# A minibinder against an MmyB-like ligand binding domain

The target is an MmyB-like transcription regulator ligand binding domain-containing protein, possibly a single domain of it.

Target sequence: MSDWRTYLQDQPSKALQEIGERDPALFAQVTNALTRLDGSSGEPVDEWGDLRNVVLAPGVTGELFVHPDADPPSVDVLRIVWLSLS

The starting design is an 86-residue minibinder: RYEIVVINPPVDPEEFPRPGSVAYIAVRRRGDDYDLLGAVPVTPDVPDPREALLEEVPDVDDDDVGLAHLAENGNLIVMRPPPDAQ

Backbone model:
Amino acid sequence: MSDWRTYLQDQPSKALQEIGERDPALFAQVTNALTRLDGSSGEPVDEWGDLRNVVLAPGVTGELFVHPDADPPSVDVLRIVWLSLS
Amino acid sequence: RYEIVVINPPVDPEEFPRPGSVAYIAVRRRGDDYDLLGAVPVTPDVPDPREALLEEVPDVDDDDVGLAHLAENGNLIVMRPPPDAQ
Repeated sequence: MSDWRTYLQDQPSKALQEIGERDPALFAQVTNALTRLDGSSGEPVDEWGDLRNVVLAPGVTGELFVHPDADPPSVDVLRIVWLSLS
Repeated sequence: RYEIVVINPPVDPEEFPRPGSVAYIAVRRRGDDYDLLGAVPVTPDVPDPREALLEEVPDVDDDDVGLAHLAENGNLIVMRPPPDAQ
């Protein structure tokens, strides 16, 4: 667990609730990963390095915005994408 | 918006339905800790586990209900509204 706070916007909140209801094992994997997020998490995709892409679990990716200047520092999860393997 | 919160168990982890399972939980803040007031596991047998939890623990606010799992280290990892919501 990091000292950073992890917040979820509306879309990722609904996605994570759906995962929890349909696939509890995957919910555990995704939430475990979310507790470890910090300012070094994910692959930067913007010029200033604030917007990140991260793999949270097999078939689940997240889009993050990091706020190292917040008190306490925080990560905003902007989107969660749950990929199908069909 | 929601937050991912790690709650050190103020109660015996065996009170959570199963390690690694997912449940809606009701918690109450007690200083720097949380009390687990109730849990309803997400299973096919319970079509609306969140509502079932609210019926079992009627004095808890919607903001004190979260979707959670019990991590292997004994902590609850919870998706819930931030504790400073109005």

All structures and binding outcomes here come from a computational model, and none has been measured experimentally.

The binder's first strand pairs with a target strand, with backbone hydrogen bonds from binder Y2 to target L8 and from binder I4 to target T6. Alongside, binder V22, Y24, L67, H69, I77 and M79 reach from other strands onto the target's helices, between S13 and T35. This design is the initial reference, the best so far against which each swap is judged.

## 1. E3→M

Swapping binder E3 for methionine is predicted to diminish binding severely. The glutamate, on the first strand, forms a salt bridge with target R5 and rests against target Y7. With methionine, the model cannot place the binder reliably. Loss of the charge pair may contribute, though an uncertain pose cannot establish that.

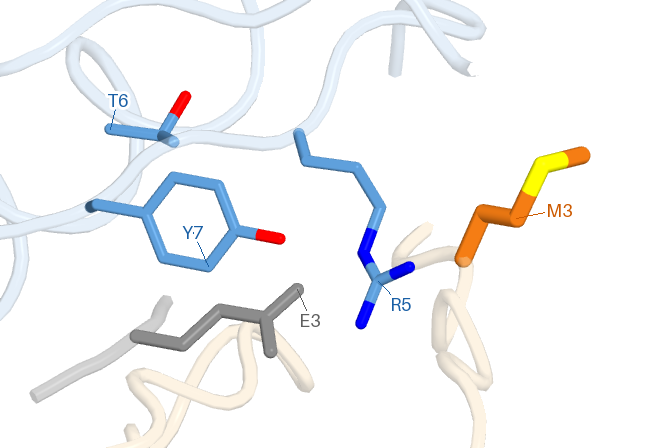
E3→M laid onto the earlier pose, with the old side chain gray, the new one orange and target R5, T6 and Y7 blue. Here and below, any dashes link polar atoms that lie close in one sampled model; only those that persist from model to model count as bonds in the text.

## 2. Y24→L

With Y24→L in the binder's second strand, the design ranks about level with the reference. Tyrosine hydrogen-bonds to target E21, whereas leucine finds no lasting partner. Elsewhere, binder R1 gains a salt bridge to target D76. The hydrogen bond may be dispensable, or the new bridge may offset its loss. Tyrosine stays.

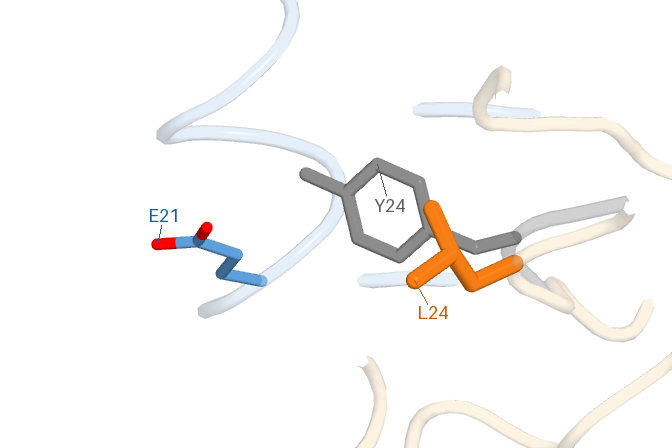
Binder Y24→L beside target E21.

## 3. Y2→S

The binder swap Y2→S is predicted to destabilize the complex greatly. Besides pairing its backbone with target L8, tyrosine lays its side chain against target L8 and S13. The serine design has no dependable pose. Serine could make the same backbone bond, so the pairing probably needs support from a larger side chain.

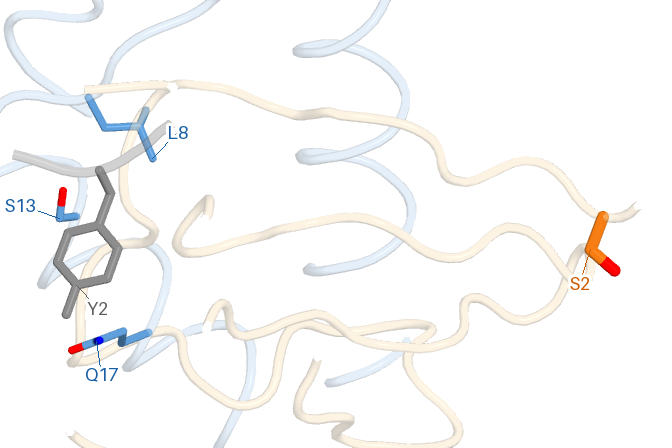
Binder Y2→S laid onto the earlier pose, with target L8, S13 and Q17.

## 4. A71→E

A71→E, on the binder's fourth strand, is predicted to boost binding. Alanine has no consistent contact with the target, and glutamate only grazes target N32. A longer, polar side chain may suit this edge of the interface, but so faint a contact explains little. This design becomes the reference.

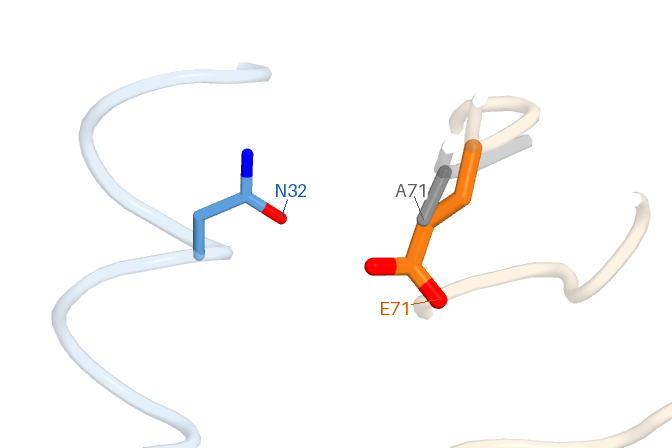
Binder A71→E near target N32.

## 5. I77→N

The modelled interface deteriorates when binder I77 becomes asparagine. From the fifth strand, isoleucine covers T31, N32 and T35 on a target helix. Asparagine reaches only T35, and binder H69 loses its hydrogen bond to target T31, although binder V6 gains contact with T35. These polar target residues also offer carbon surface, which isoleucine seems to fit better.

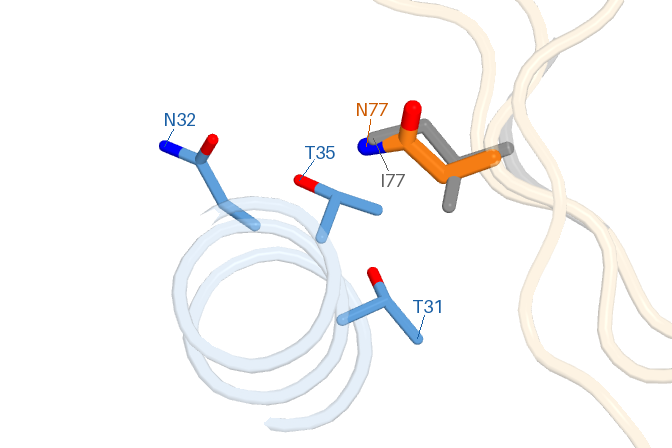
Binder I77→N with target T31, N32 and T35.

## 6. P82→A

With P82→A, in a loop near its C-terminus, the binder is more likely to bind, by the model. Proline and alanine both lie against target Y7, so the contacts do not explain the gain. Removing the proline ring may let the loop settle more comfortably. The reference now carries A82 along with E71.

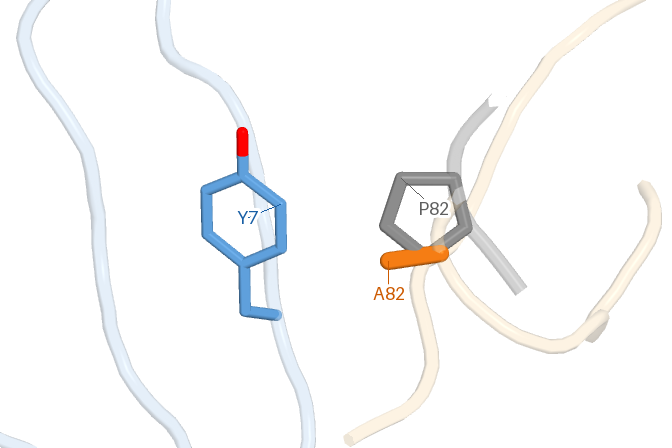
Binder P82→A beside target Y7.

## 7. H69→V

The modelled interface improves with H69→V on the binder's fourth strand. Histidine rests on target F27 and A28 and hydrogen-bonds to target T31 and N32. Valine keeps only the nonpolar contacts. A compact, strand-favoring side chain plausibly suits this hydrophobic patch, while the hydrogen bonds may barely have repaid the cost of shedding water. V69 joins the reference.

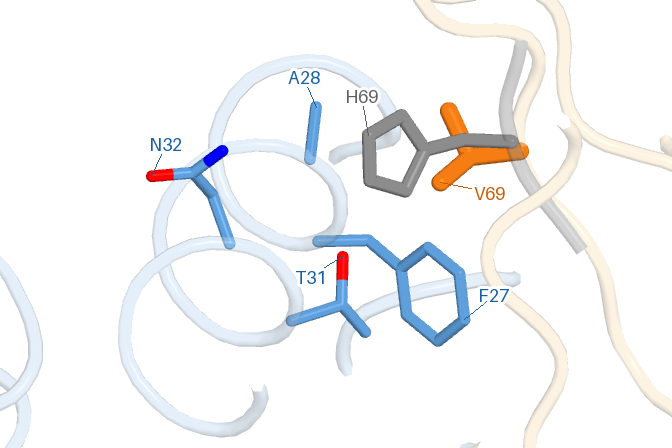
Binder H69→V with target F27, A28, T31 and N32.

## 8. E56→L

E56→L, in the binder's helix, leaves predicted binding essentially unchanged. Neither side chain engages the target steadily. Binder M79 picks up a contact with target L8, to no evident benefit, and the swap is not kept.

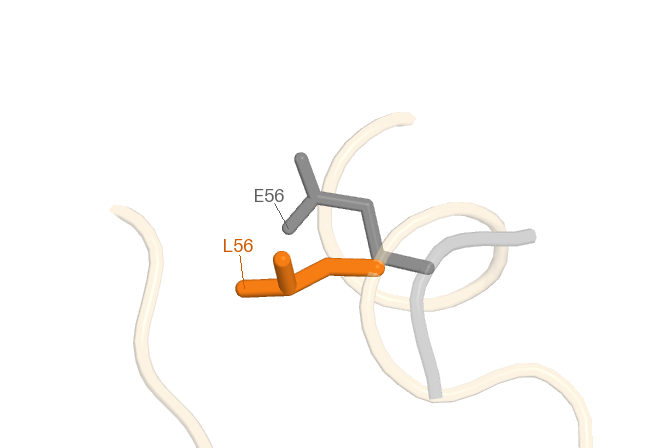
Binder E56→L, with no target residue close enough to draw.

## 9. L67→V

The design carrying L67→V on the binder's fourth strand ranks lower. Leucine spans target Q17 and F27, while valine holds only F27, and the side chain of binder Y2 comes away from target L8. Valine is also hydrophobic but a carbon shorter, which suggests that reach matters here.

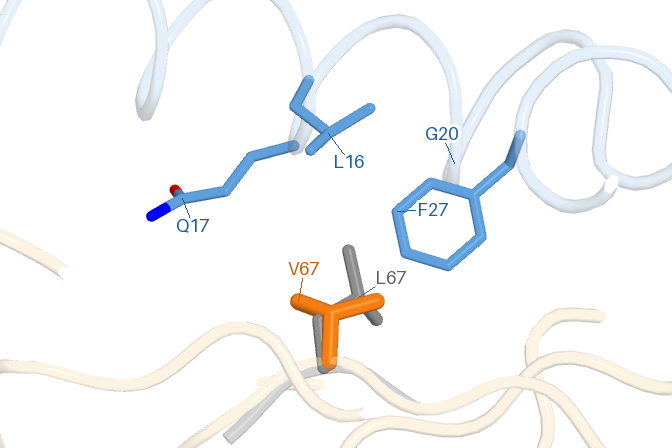
Binder L67→V among target L16, Q17, G20 and F27.

## 10. I77→H

Histidine in place of binder I77 is predicted to destabilize the complex. Like asparagine, it retains target T35 and gives up T31 and N32. Packing also loosens between binder Y2 and target L8, and between binder I4 and target T6. Both replacements are flat and polar at the tip, so this helix face appears to prefer a branched aliphatic group.

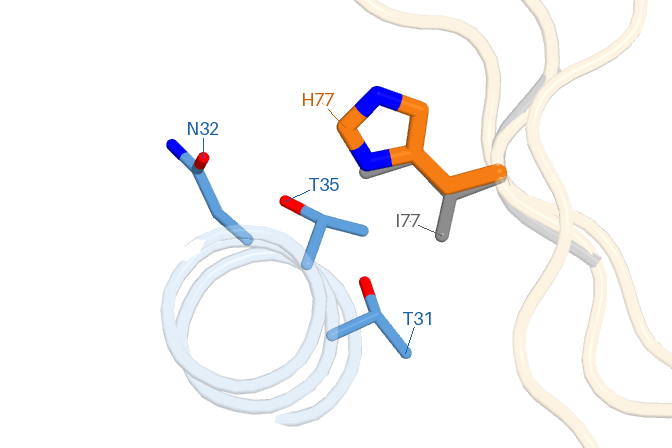
Binder I77→H with target T31, N32 and T35.

## 11. D61→S

The ranking holds steady with D61→S. This binder loop position makes no persistent target contact as either aspartate or serine, consistent with its charge mattering little to recognition. The reference keeps aspartate.

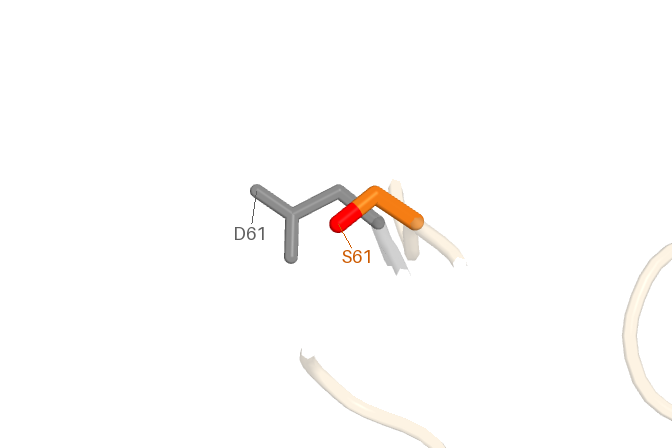
Binder D61→S, with no target residue near enough to show.

## 12. Y24→K

Y24→K makes the binder less likely to bind, by the model. In the reference, tyrosine both leans on target E21 and hydrogen-bonds to it. Lysine forms no stable contact despite its complementary charge. Binder L67 also loses target Q17, while binder M79 gains target F27. Since leucine earlier gave up E21 without penalty, the cost may come from placing a flexible, charged group beside the packed interface.

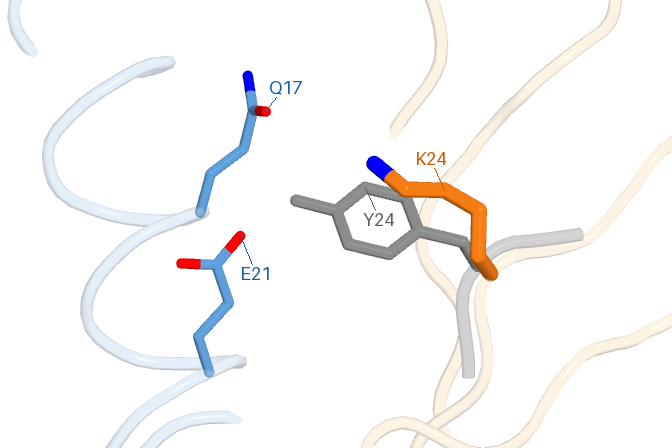
Binder Y24→K near target Q17 and E21.

## 13. R1→I

R1→I, at the start of the binder's first strand, is predicted to diminish binding. Both residues sit against target Y7, and binder M79 adds a contact with target L8, so no lost contact accounts for the result. Arginine may be the better partner for an aromatic ring, or better suited to a chain end near solvent.

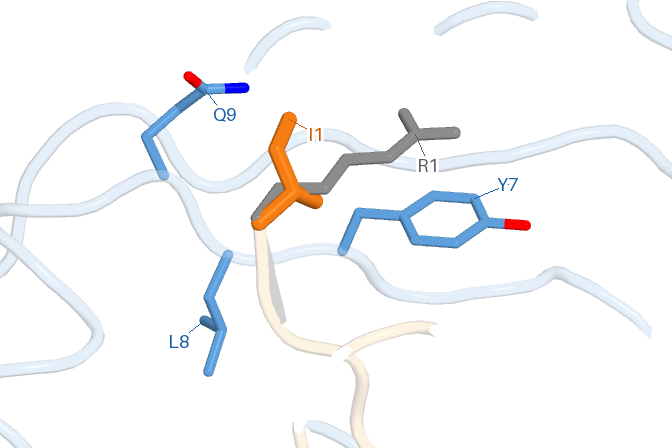
Binder R1→I with target Y7, L8 and Q9.

## 14. Y2→F

Phenylalanine in place of binder Y2 makes no appreciable difference to the ranking. It preserves the backbone hydrogen bond to target L8 and the packing against target L8 and S13. Read alongside the serine design, this points to the ring as the useful part and the hydroxyl as optional. Tyrosine remains in the reference.

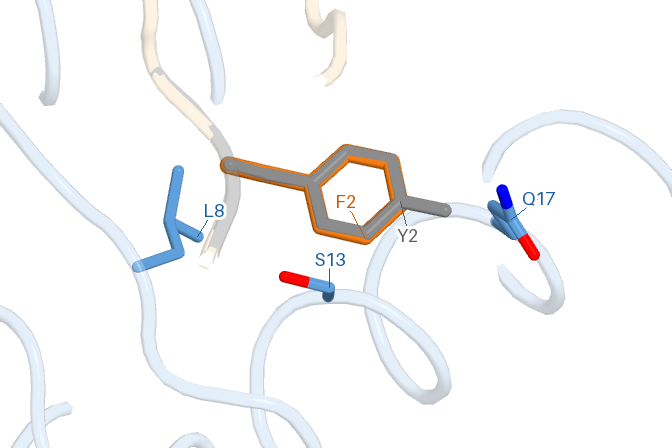
Binder Y2→F with target L8, S13 and Q17.

## 15. V27→L

With V27→L on its second strand, the binder is about as likely to bind, by the model. Neither residue has a regular partner on the target, and the fold seems to accommodate the extra carbon. The swap is not carried forward.

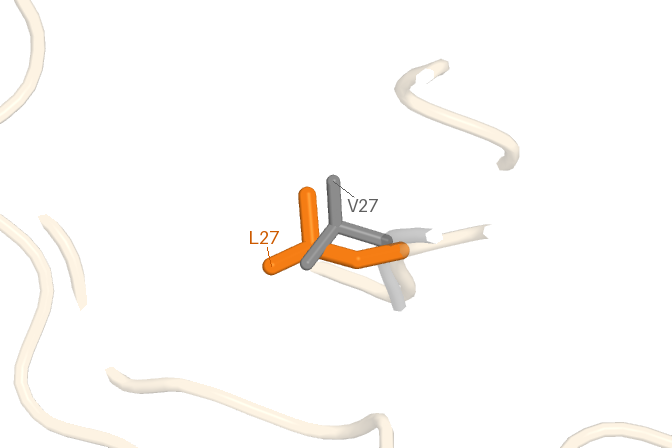
Binder V27→L, with no target residue within drawing range.

## 16. A68→W

The design with A68→W on the binder's fourth strand ranks far lower. Alanine and tryptophan each merely brush target F27, so the contacts leave the drop unexplained. Side chains alternate faces along a strand, so this one probably points away from its neighbors L67 and V69, and its bulk may disturb the binder's own fold.

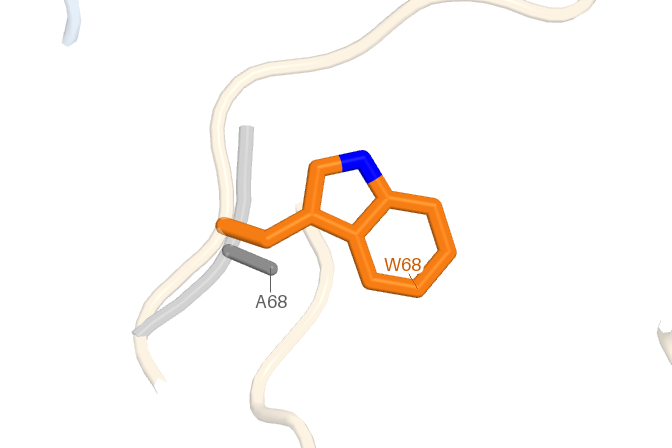
Binder A68→W, with no target residue close enough to appear.

## 17. L67→E

The modelled interface deteriorates on swapping binder L67 for glutamate. As with valine, contact with target F27 survives and contact with target Q17 disappears. Binder Y24 also stops packing against target E21, and a new hydrogen bond from binder E71 to target N32 does not make up the difference. The site seems to need both leucine's reach and its nonpolar character.

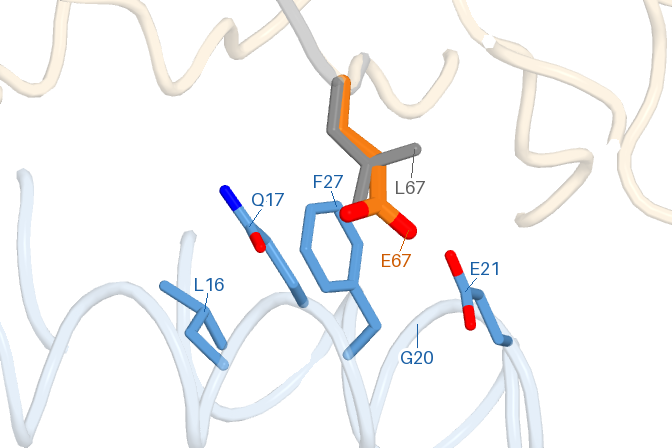
Binder L67→E among target L16, Q17, G20, E21 and F27.

## 18. V6→I

V6→I, on the binder's first strand, is predicted to leave the complex about as stable as before. Valine touches target M1, whereas isoleucine touches target T35. One small contact apparently substitutes for another, and valine is retained.

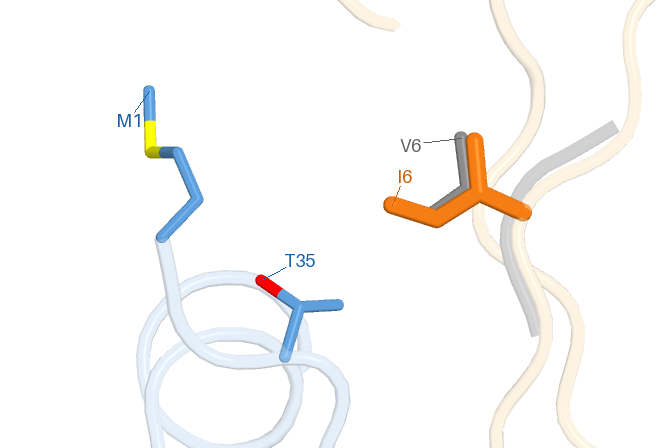
Binder V6→I with target M1 and T35.

## 19. M79→Y

M79→Y, on the binder's fifth strand, is predicted to diminish binding sharply. Methionine lies along target S13, L16 and Q17. Tyrosine keeps L16 but trades the others for target L8 and F27. Binder V42 and L67 gain contacts with target P24 and G20 respectively, while binder I77 loses target N32. These scattered changes suggest that the rigid ring shifts the binder out of a fit that flexible methionine allows.

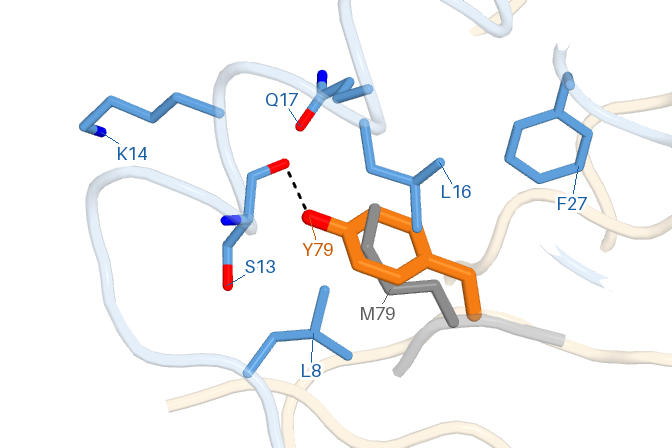
Binder M79→Y among target L8, S13, K14, L16, Q17 and F27.

## The final design and what the target wants

The best design is the one reached in design 7. It combines A71→E, P82→A and H69→V, ranks far higher than the start, and has a confidently predicted interface.

Final sequence: RYEIVVINPPVDPEEFPRPGSVAYIAVRRRGDDYDLLGAVPVTPDVPDPREALLEEVPDVDDDDVGLAVLEENGNLIVMRPAPDAQ

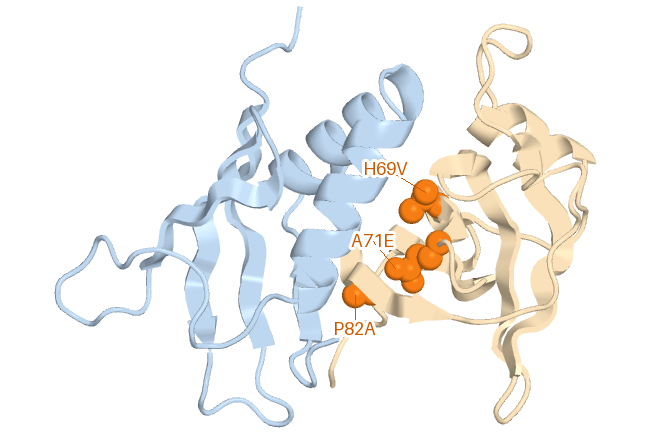
The final complex, with the target pale blue, the binder pale orange and the side chains changed by H69→V, A71→E and P82→A as orange spheres.

The predictions favor a binder strand paired with target T6 to L8 and supported by its side chains. That means arginine over isoleucine at binder position 1, an aromatic ring at 2, and glutamate over methionine at 3, although the salt bridge to target R5 is absent from the final model. Binder I4 also holds this strand, but was never varied.

Against the target's helices, the predictions favor nonpolar side chains of fitting shape: binder L67 across target Q17 and F27, V69 on target F27 and A28, I77 over target T31, N32 and T35, and M79 along target S13, L16 and Q17. At the binder's margins, they favor glutamate at 71 and alanine at 82, and accept tyrosine or leucine at 24 and valine or isoleucine at 6.

By the model, the binder swaps to avoid include serine at 2, lysine at 24, a shorter or charged residue at 67, polar groups at 77, and bulky rings at 68 or 79.